A glycine lay exposed in the middle of the binding site, leaving a stretch of helix with no side chain to cover it. It belonged to the target, a hemerythrin-like domain-containing protein from Bacillota, of which the sequence here may be a single domain.

Target: MLWKETYALGVPLIDGQHKELFSRVEAFFQVLRSKDTWEEKIPKLNETLEFMKGYVVEHFRDEEEYQKRINYPGYEAHEQIHSSMVQYVLEVSKEFEEAADNSEKLMQQFGGKLLAWLINHVAAEDQRIADYAKKEGGKVNGR

Starting minibinder, 64 residues: LVEEYVRRARRMFRKYGVSESTQNIMADIIAEFMEKASKHYSEAEQRRLGDLLLDALEEILAQQ

The two are predicted to dock like this:
Amino acid sequence: MLWKETYALGVPLIDGQHKELFSRVEAFFQVLRSKDTWEEKIPKLNETLEFMKGYVVEHFRDEEEYQKRINYPGYEAHEQIHSSMVQYVLEVSKEFEEAADNSEKLMQQFGGKLLAWLINHVAAEDQRIADYAKKEGGKVNGR
Amino acid sequence: LVEEYVRRARRMFRKYGVSESTQNIMADIIAEFMEKASKHYSEAEQRRLGDLLLDALEEILAQQ
Repeated sequence: MLWKETYALGVPLIDGQHKELFSRVEAFFQVLRSKDTWEEKIPKLNETLEFMKGYVVEHFRDEEEYQKRINYPGYEAHEQIHSSMVQYVLEVSKEFEEAADNSEKLMQQFGGKLLAWLINHVAAEDQRIADYAKKEGGKVNGR
Repeated sequence: LVEEYVRRARRMFRKYGVSESTQNIMADIIAEFMEKASKHYSEAEQRRLGDLLLDALEEILAQQ
């Protein structure tokens, strides 16, 4: 599995969503690298695109609520990063619907960019949020 | 550090028989990832994130 236990923030809802995202990226690549014909791959890849259009919005909303709850000072910068990824997913989904002949390279690019974004999102950006929460929790919990 | 991780990635892709076209797409993504990391993180953190990305890609390649 692409998911690593070191990615966990200690927030069960968010951790579950991150694990699901890694699982979907893994499945997306399994389809891309399979022996299926391109025509057989299209509906499977489209299933992931449709999932991502809804799920990333829901995930980002939940994560932003968590950031607000802990008063994370990087909230606004993080929200902008989220908005950019939502736009990217929407643009890729539209292009896939419109340009079947060029879709294989587009899907390879999408899969790679999504994985790279997810690694940075979970292993770097969200770890800063978890580190902030630990410092604030230490100040509150025993003081 | 960008060039180091791109060279490592291309060596890995050749090991798993990845097409030249796919290698070029992925190399551009890895380069962008490392360039963005260099703007925000220490060299140690850049290496950690680059290693995580290459490990994840290799795990994907090994599943086939």

The binder's second helix lay across that glycine, target G112. Its third helix ran from target A123 past L115 to L2, F29 and R33. Each trial made substitutions in the template, meaning the best design up to that point. All structures and effects were computed rather than measured, with each effect resting on how a predicted interface was rated.

## Trial 1: L52A

L52A was predicted to boost binding greatly. In helix 3, the leucine had rested against target K4 and Y7, whereas alanine only grazed Y7 and I119. Binder E59 gained a salt bridge to target K4, and binder L61 lost contact with target R33. The leucine may have crowded this patch and kept K4 from an acidic partner. A52 was carried forward in the new template.

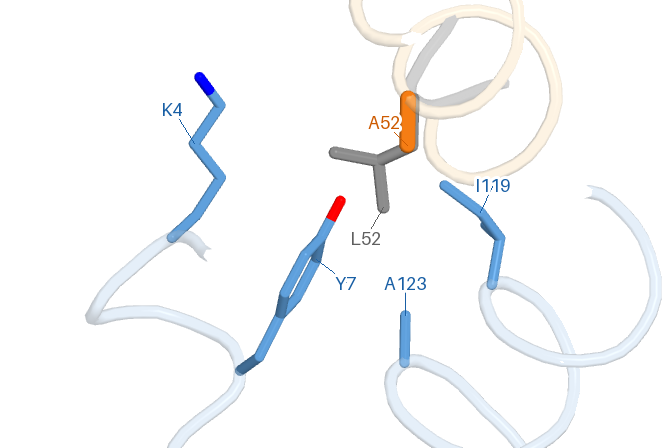
L52A beside target K4, Y7, I119 and A123, with the old side chain gray, the new one orange and target residues blue. Each close-up shows one of several predicted models, with close polar atoms joined by dashes; the discussion ignores those that don't recur across predictions.

## Trial 2: A52M

With A52M, the modelled interface deteriorated. Methionine pressed against target Y7, I119 and A123, while the backbone of binder H40 lost its hydrogen bond to target R128. As with leucine, a large hydrophobic group here seemed to add local contact at a cost to the fit elsewhere. Alanine stayed.

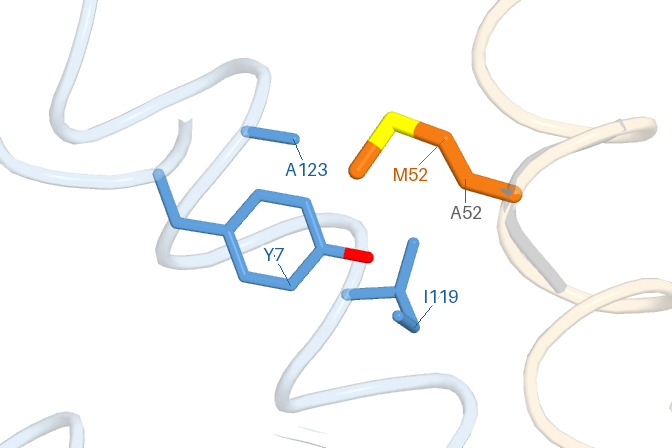
A52M with target Y7, I119 and A123.

## Trial 3: Y41F/A56P/I60L

Y41F/A56P/I60L was predicted to be strongly deleterious, and the binder adopted a different pose. Its loop residue Y41 had hydrogen-bonded to target N120 and E125, but F41 lay against target R33. Position 56 moved from target L115 to K113 and A116, and position 60 from target L2 and F29 to W117 and N120. Removing the tyrosine hydroxyl or straining helix 3 with proline could each have been responsible, but neither was tested alone.

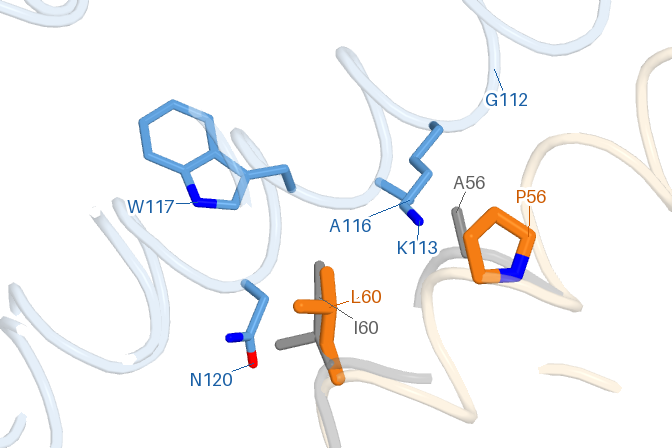
I60L and A56P with target G112, K113, A116, W117 and N120, the old binder laid onto the new pose.

## Trial 4: M26S/H40Q/I60D

Predicted binding diminished sharply with M26S/H40Q/I60D. In the template, M26 covered target G112, the H40 backbone bonded to target R128, and I60 sat against target L2 and F29. The variant could not be placed reliably, so its contacts were unknown. A charged aspartate facing a hydrophobic patch was one plausible cause, and a small serine uncovering the glycine was another.

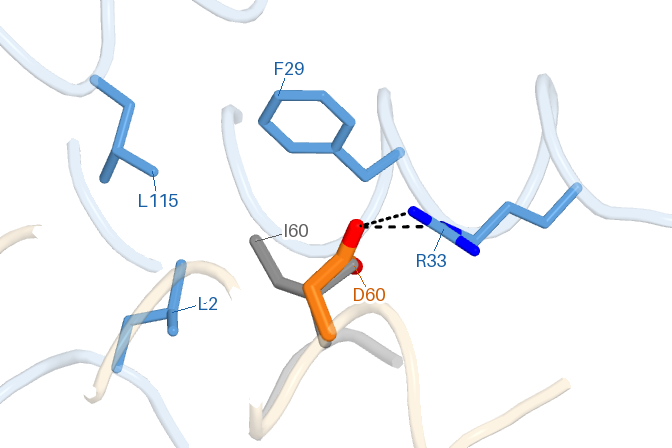
I60D with target L2, F29, R33 and L115.

## Trial 5: R48D

R48D was predicted to diminish binding. The arginine, in helix 3, had donated a hydrogen bond to the backbone of target A123. Aspartate, which is shorter and cannot normally donate such a bond, found no lasting partner, and the binder settled in another pose. This suggested that R48 helped to position the helix.

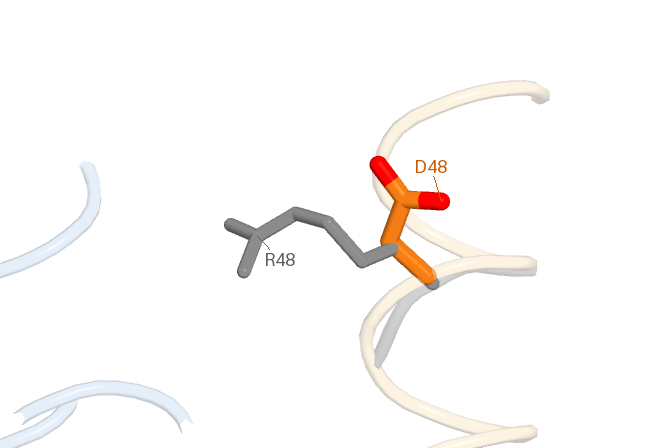
R48D with the old binder laid onto the new pose and no target residue near enough to draw.

## Trial 6: A9G/D28P/I29V

The modelled interface improved with A9G/D28P/I29V. Position 9 in helix 1 and position 28 in helix 2 had no stable contact with the target before or after. Valine at 29 kept the isoleucine's contacts with target G112 and K113 but no longer reached Q109. These contacts did not explain the gain, and glycine and proline usually destabilize helices. All three substitutions entered the template, with the credit unassigned.

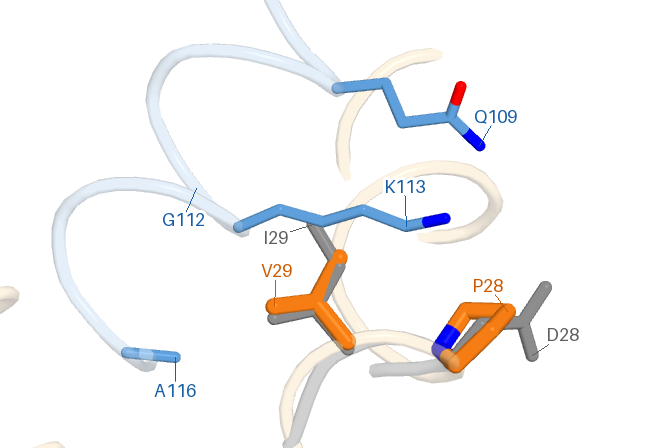
I29V and D28P with target Q109, G112, K113 and A116.

## Trial 7: L57Q

L57Q was predicted to be neutral. In helix 3, glutamine leaned on target L115 as leucine had. Its methylene groups probably supplied enough nonpolar surface for this contact, despite the polar tip. The template kept L57, since only improvements were carried forward.

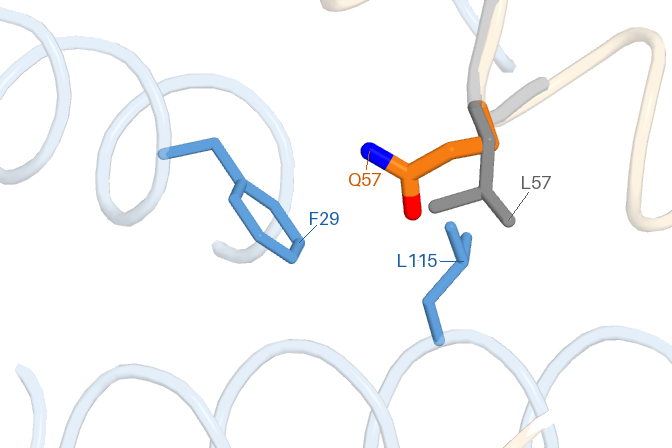
L57Q with target F29 and L115.

## Trial 8: A56L

One position earlier in the helix, A56L was predicted to be deleterious. Alanine had touched target L115, and leucine reached L2 and I119 as well. However, binder F33 lost contact with target N120, and binder E59 stopped packing against target M1. The larger side chain may have acted as a wedge where the two proteins lay close together.

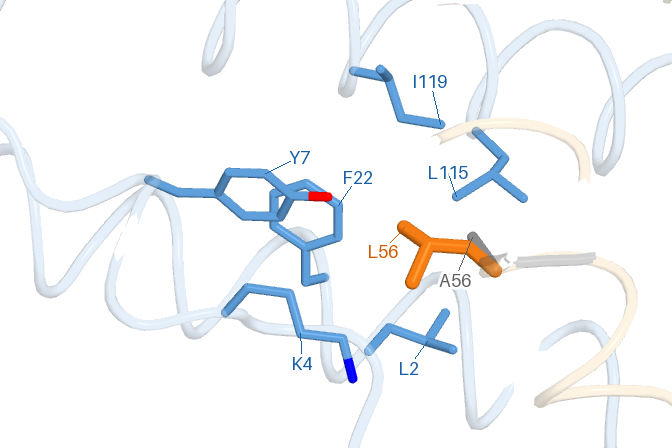
A56L with target L2, K4, Y7, F22, L115 and I119.

## Trial 9: A52Q

A52Q left predicted binding essentially unchanged. Like alanine, glutamine only brushed target Y7 and I119, and it added a faint contact with A123. Length alone therefore could not account for the poorer results with leucine and methionine. Those hydrophobic residues had settled against Y7, whereas a polar amide could perhaps stay toward the solvent.

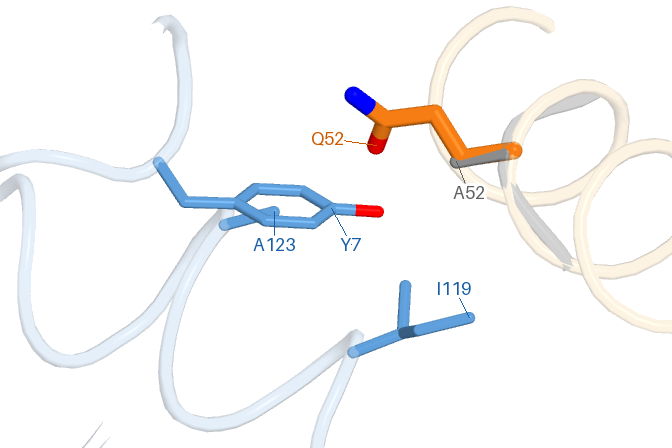
A52Q with target Y7, I119 and A123.

## Trial 10: F33Y/E59D/L61F

Together, F33Y/E59D/L61F were predicted to be neutral. In helix 2, Y33 kept the contact with target A116 but gave up I119 and N120. The shorter D59 scarcely reached target M1, L2 and K4, forfeiting a hydrogen bond and the salt bridge, and binder Q63 stopped packing against target E26. In return, binder F61 and M26 both gained contact with target F29, and the Q63 backbone bonded to target R33. Gains and losses may have cancelled.

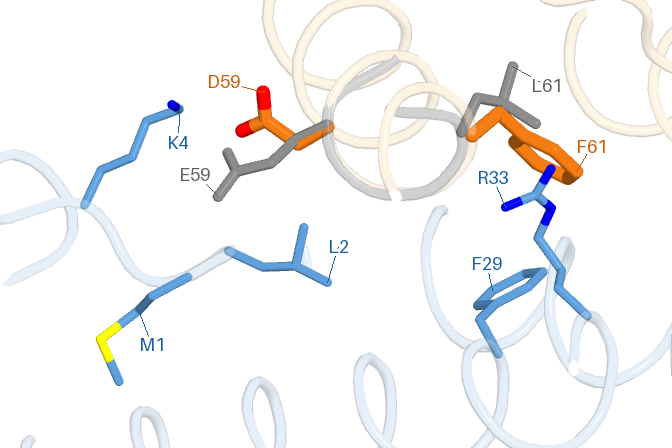
E59D and L61F with target M1, L2, K4, F29 and R33.

## Trial 11: L61Q

The modelled interface held steady with L61Q. In the current template, this leucine near the end of helix 3 lay against target R33 and bonded to it through the backbone. Glutamine kept that bond and replaced the packing with a side-chain hydrogen bond. Arginine offers both a nonpolar stem and a polar tip, which may be why either partner served.

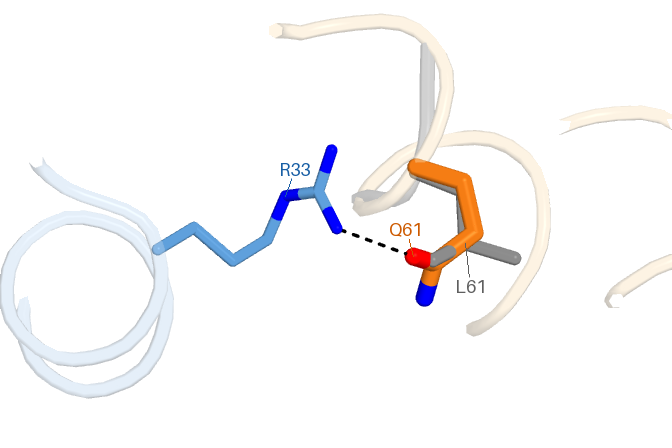
L61Q with target R33.

## Trial 12: I25Y/L53M/Q63Y

I25Y/L53M/Q63Y was predicted to diminish binding severely. Y25 stayed on target K105 and Q109 but left Q108. M53 met the same target residues as leucine (L115, A116 and I119), and Y63 traded a hydrogen bond to target Q30 for one to the M1 backbone. Binder T22 also lost its bond to target Q108, and binder M26 came off target G112. These losses hinted that the bulky Y25 disturbed helix 2, although no substitution was isolated.

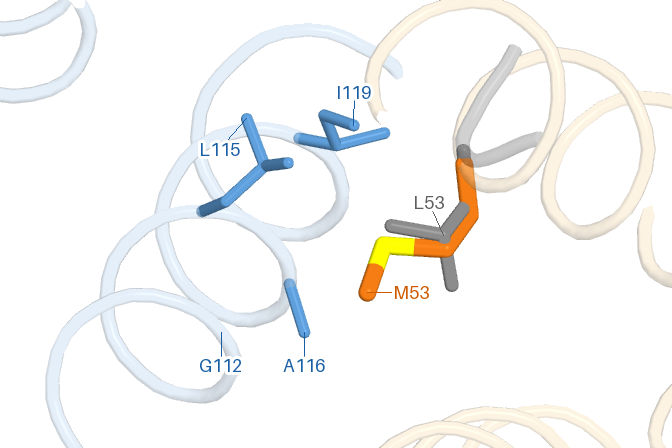
L53M with target G112, L115, A116 and I119.

## Trial 13: L57F

L57F made no appreciable difference to predicted binding. The ring retained target L115 and extended to G112, while binder M26 gained contact with target Q108. With leucine, glutamine and phenylalanine faring alike, position 57 appeared permissive, and extra contact there brought no reward.

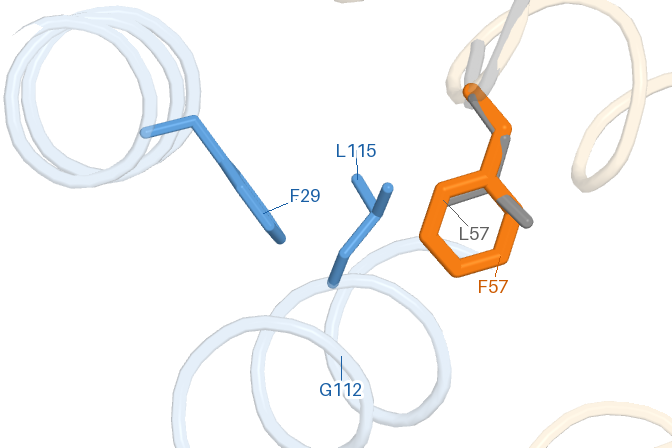
L57F with target F29, G112 and L115.

## Trial 14: H40Q

On its own, H40Q was predicted to be neutral. At the end of helix 2, the backbone hydrogen bond to target R128 gave way to glancing contacts with E125 and R128. That bond thus seemed dispensable, and the large loss in trial 4 more likely came from M26S, I60D or both.

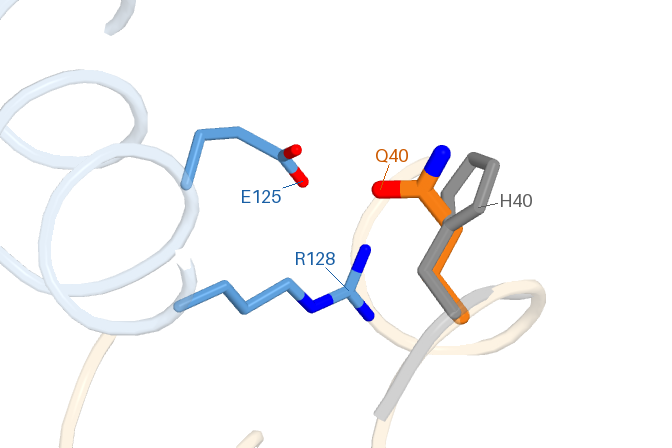
H40Q with target E125 and R128.

## Trial 15: L49F/L53A/E59Q

The modelled interface deteriorated markedly with L49F/L53A/E59Q. F49 preserved the contacts with target A123 and A124. A53, however, left target L115 and A116 and hardly reached I119. Q59 kept only target L2, losing its bonds to M1 and K4, although binder D55 took over the salt bridge to K4. A gap in the central hydrophobic packing at 53 was a likely cause, but the other substitutions could have contributed.

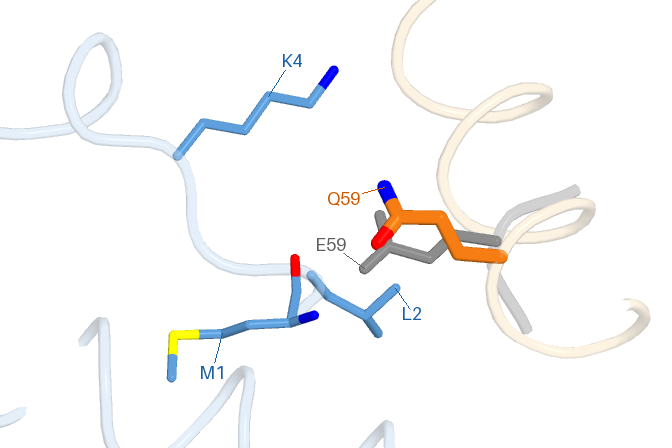
E59Q with target M1, L2 and K4.

## Trial 16: V29E/L57Y/Q63R

The predicted effect of V29E/L57Y/Q63R was neutral. E29 still covered target G112 and K113, adding a salt bridge to K113 and a hydrogen bond to Q109. Y57 kept target L115 and, along with binder M26, reached target F29. R63 exchanged hydrogen bonds with target E26 and Q30 for a salt bridge to E26. The new charge pairs may have done little more than repay the cost of shedding water.

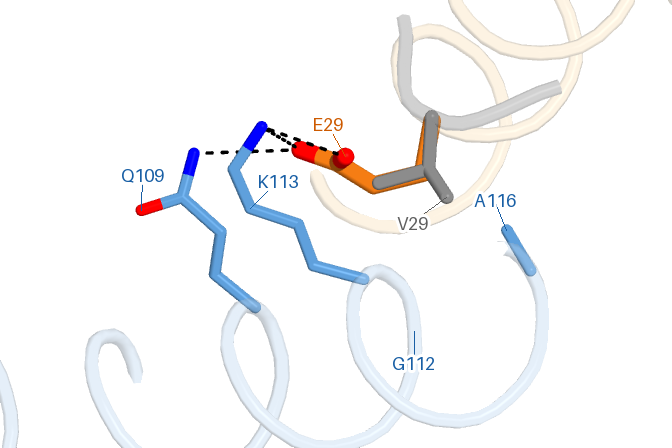
V29E with target Q109, G112, K113 and A116.

## Trial 17: I25R

I25R was predicted to be highly deleterious. Isoleucine had nestled among target K105, Q108 and Q109. Arginine still lay on K105 and Q109 but formed a hydrogen bond to Q108, while binder T22 lost its own bond to that residue. A compact hydrophobe probably suited the stems of these polar side chains better than a long, positive residue beside a lysine.

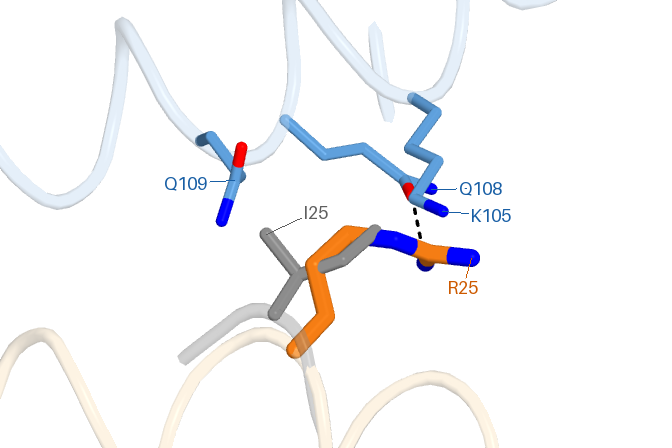
I25R with target K105, Q108 and Q109.

## Trial 18: T22A/V29I/I60L

With T22A/V29I/I60L, the modelled interface was about as good as the template's. A22 lost the hydrogen bond to target Q108, and I29 regained target Q109. L60 held target L2 and F29, adding contact with E26 and a backbone bond to R33. Unless these gains masked a cost, losing the T22 bond was not enough to explain trials 12 and 17. I60L likewise became an unlikely cause of the loss in trial 3.

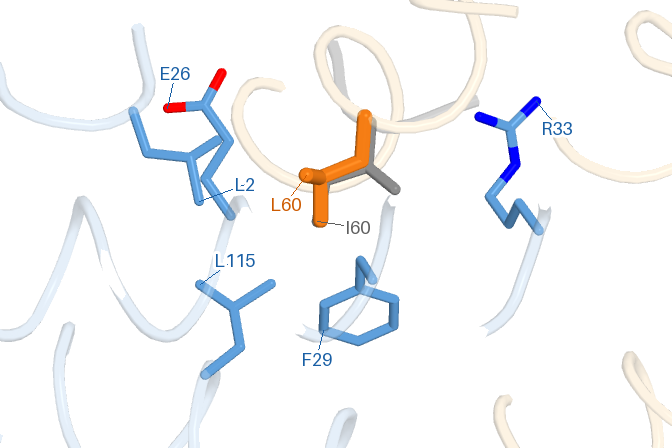
I60L with target L2, E26, F29, R33 and L115.

## Trial 19: L53K

L53K was predicted to diminish binding greatly. Lysine kept contact with target A116 and I119 and hydrogen-bonded to N120, but it left L115. Binder F33 lost target N120, and binder T22 lost target Q108. The new bond apparently could not offset placing a charge in the hydrophobic centre of the interface.

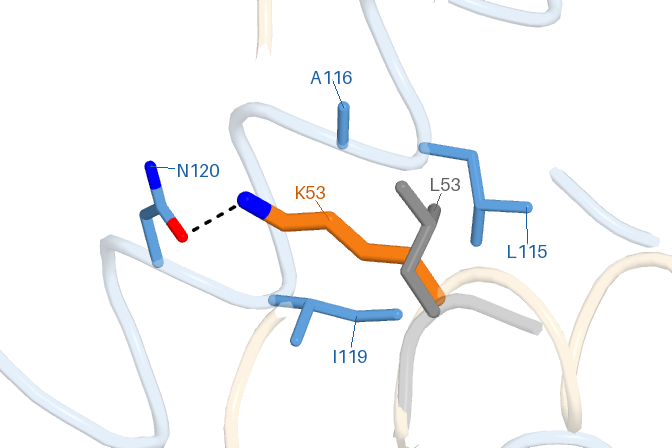
L53K with target L115, A116, I119 and N120.

## The resulting design

The best design was the template from trial 6, carrying A9G/D28P/I29V/L52A. It was predicted to bind far better than the starting design, and its interface was modelled with confidence.

Final sequence: LVEEYVRRGRRMFRKYGVSESTQNIMAPVIAEFMEKASKHYSEAEQRRLGDALLDALEEILAQQ

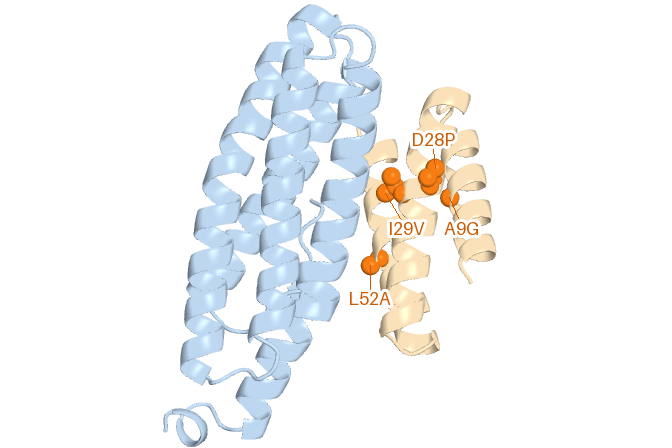
The whole final complex, with the target pale blue, the binder pale orange and the side chains that differ from the start as orange spheres.

## What the predictions favored

The predictions favored a hydrophobic centre over target G112, L115, A116 and I119, supplied by binder M26, V29, F33 and L53. Leucine was preferred at 53, where lysine alone, and alanine or methionine in combinations, fared far worse. On either side, the favored designs had isoleucine at binder 25 and isoleucine or leucine at 60, the latter facing target L2 and F29.

Among polar contacts, binder R48 had the clearest support, as a donor to the backbone of target A123. Binder Y41 (to target N120 and E125) and E59 (to target M1 and K4) were also retained, although neither was tested alone. Binder positions 40, 57 and 61 accepted other side chains without predicted benefit.

Along helix 3, the predictions favored alanine at 52 and 56, with glutamine also tolerated at 52. They argued against bulky hydrophobes at those two positions, arginine at 25, lysine at 53 and aspartate at 48, and less certainly against proline at 56 and aspartate at 60.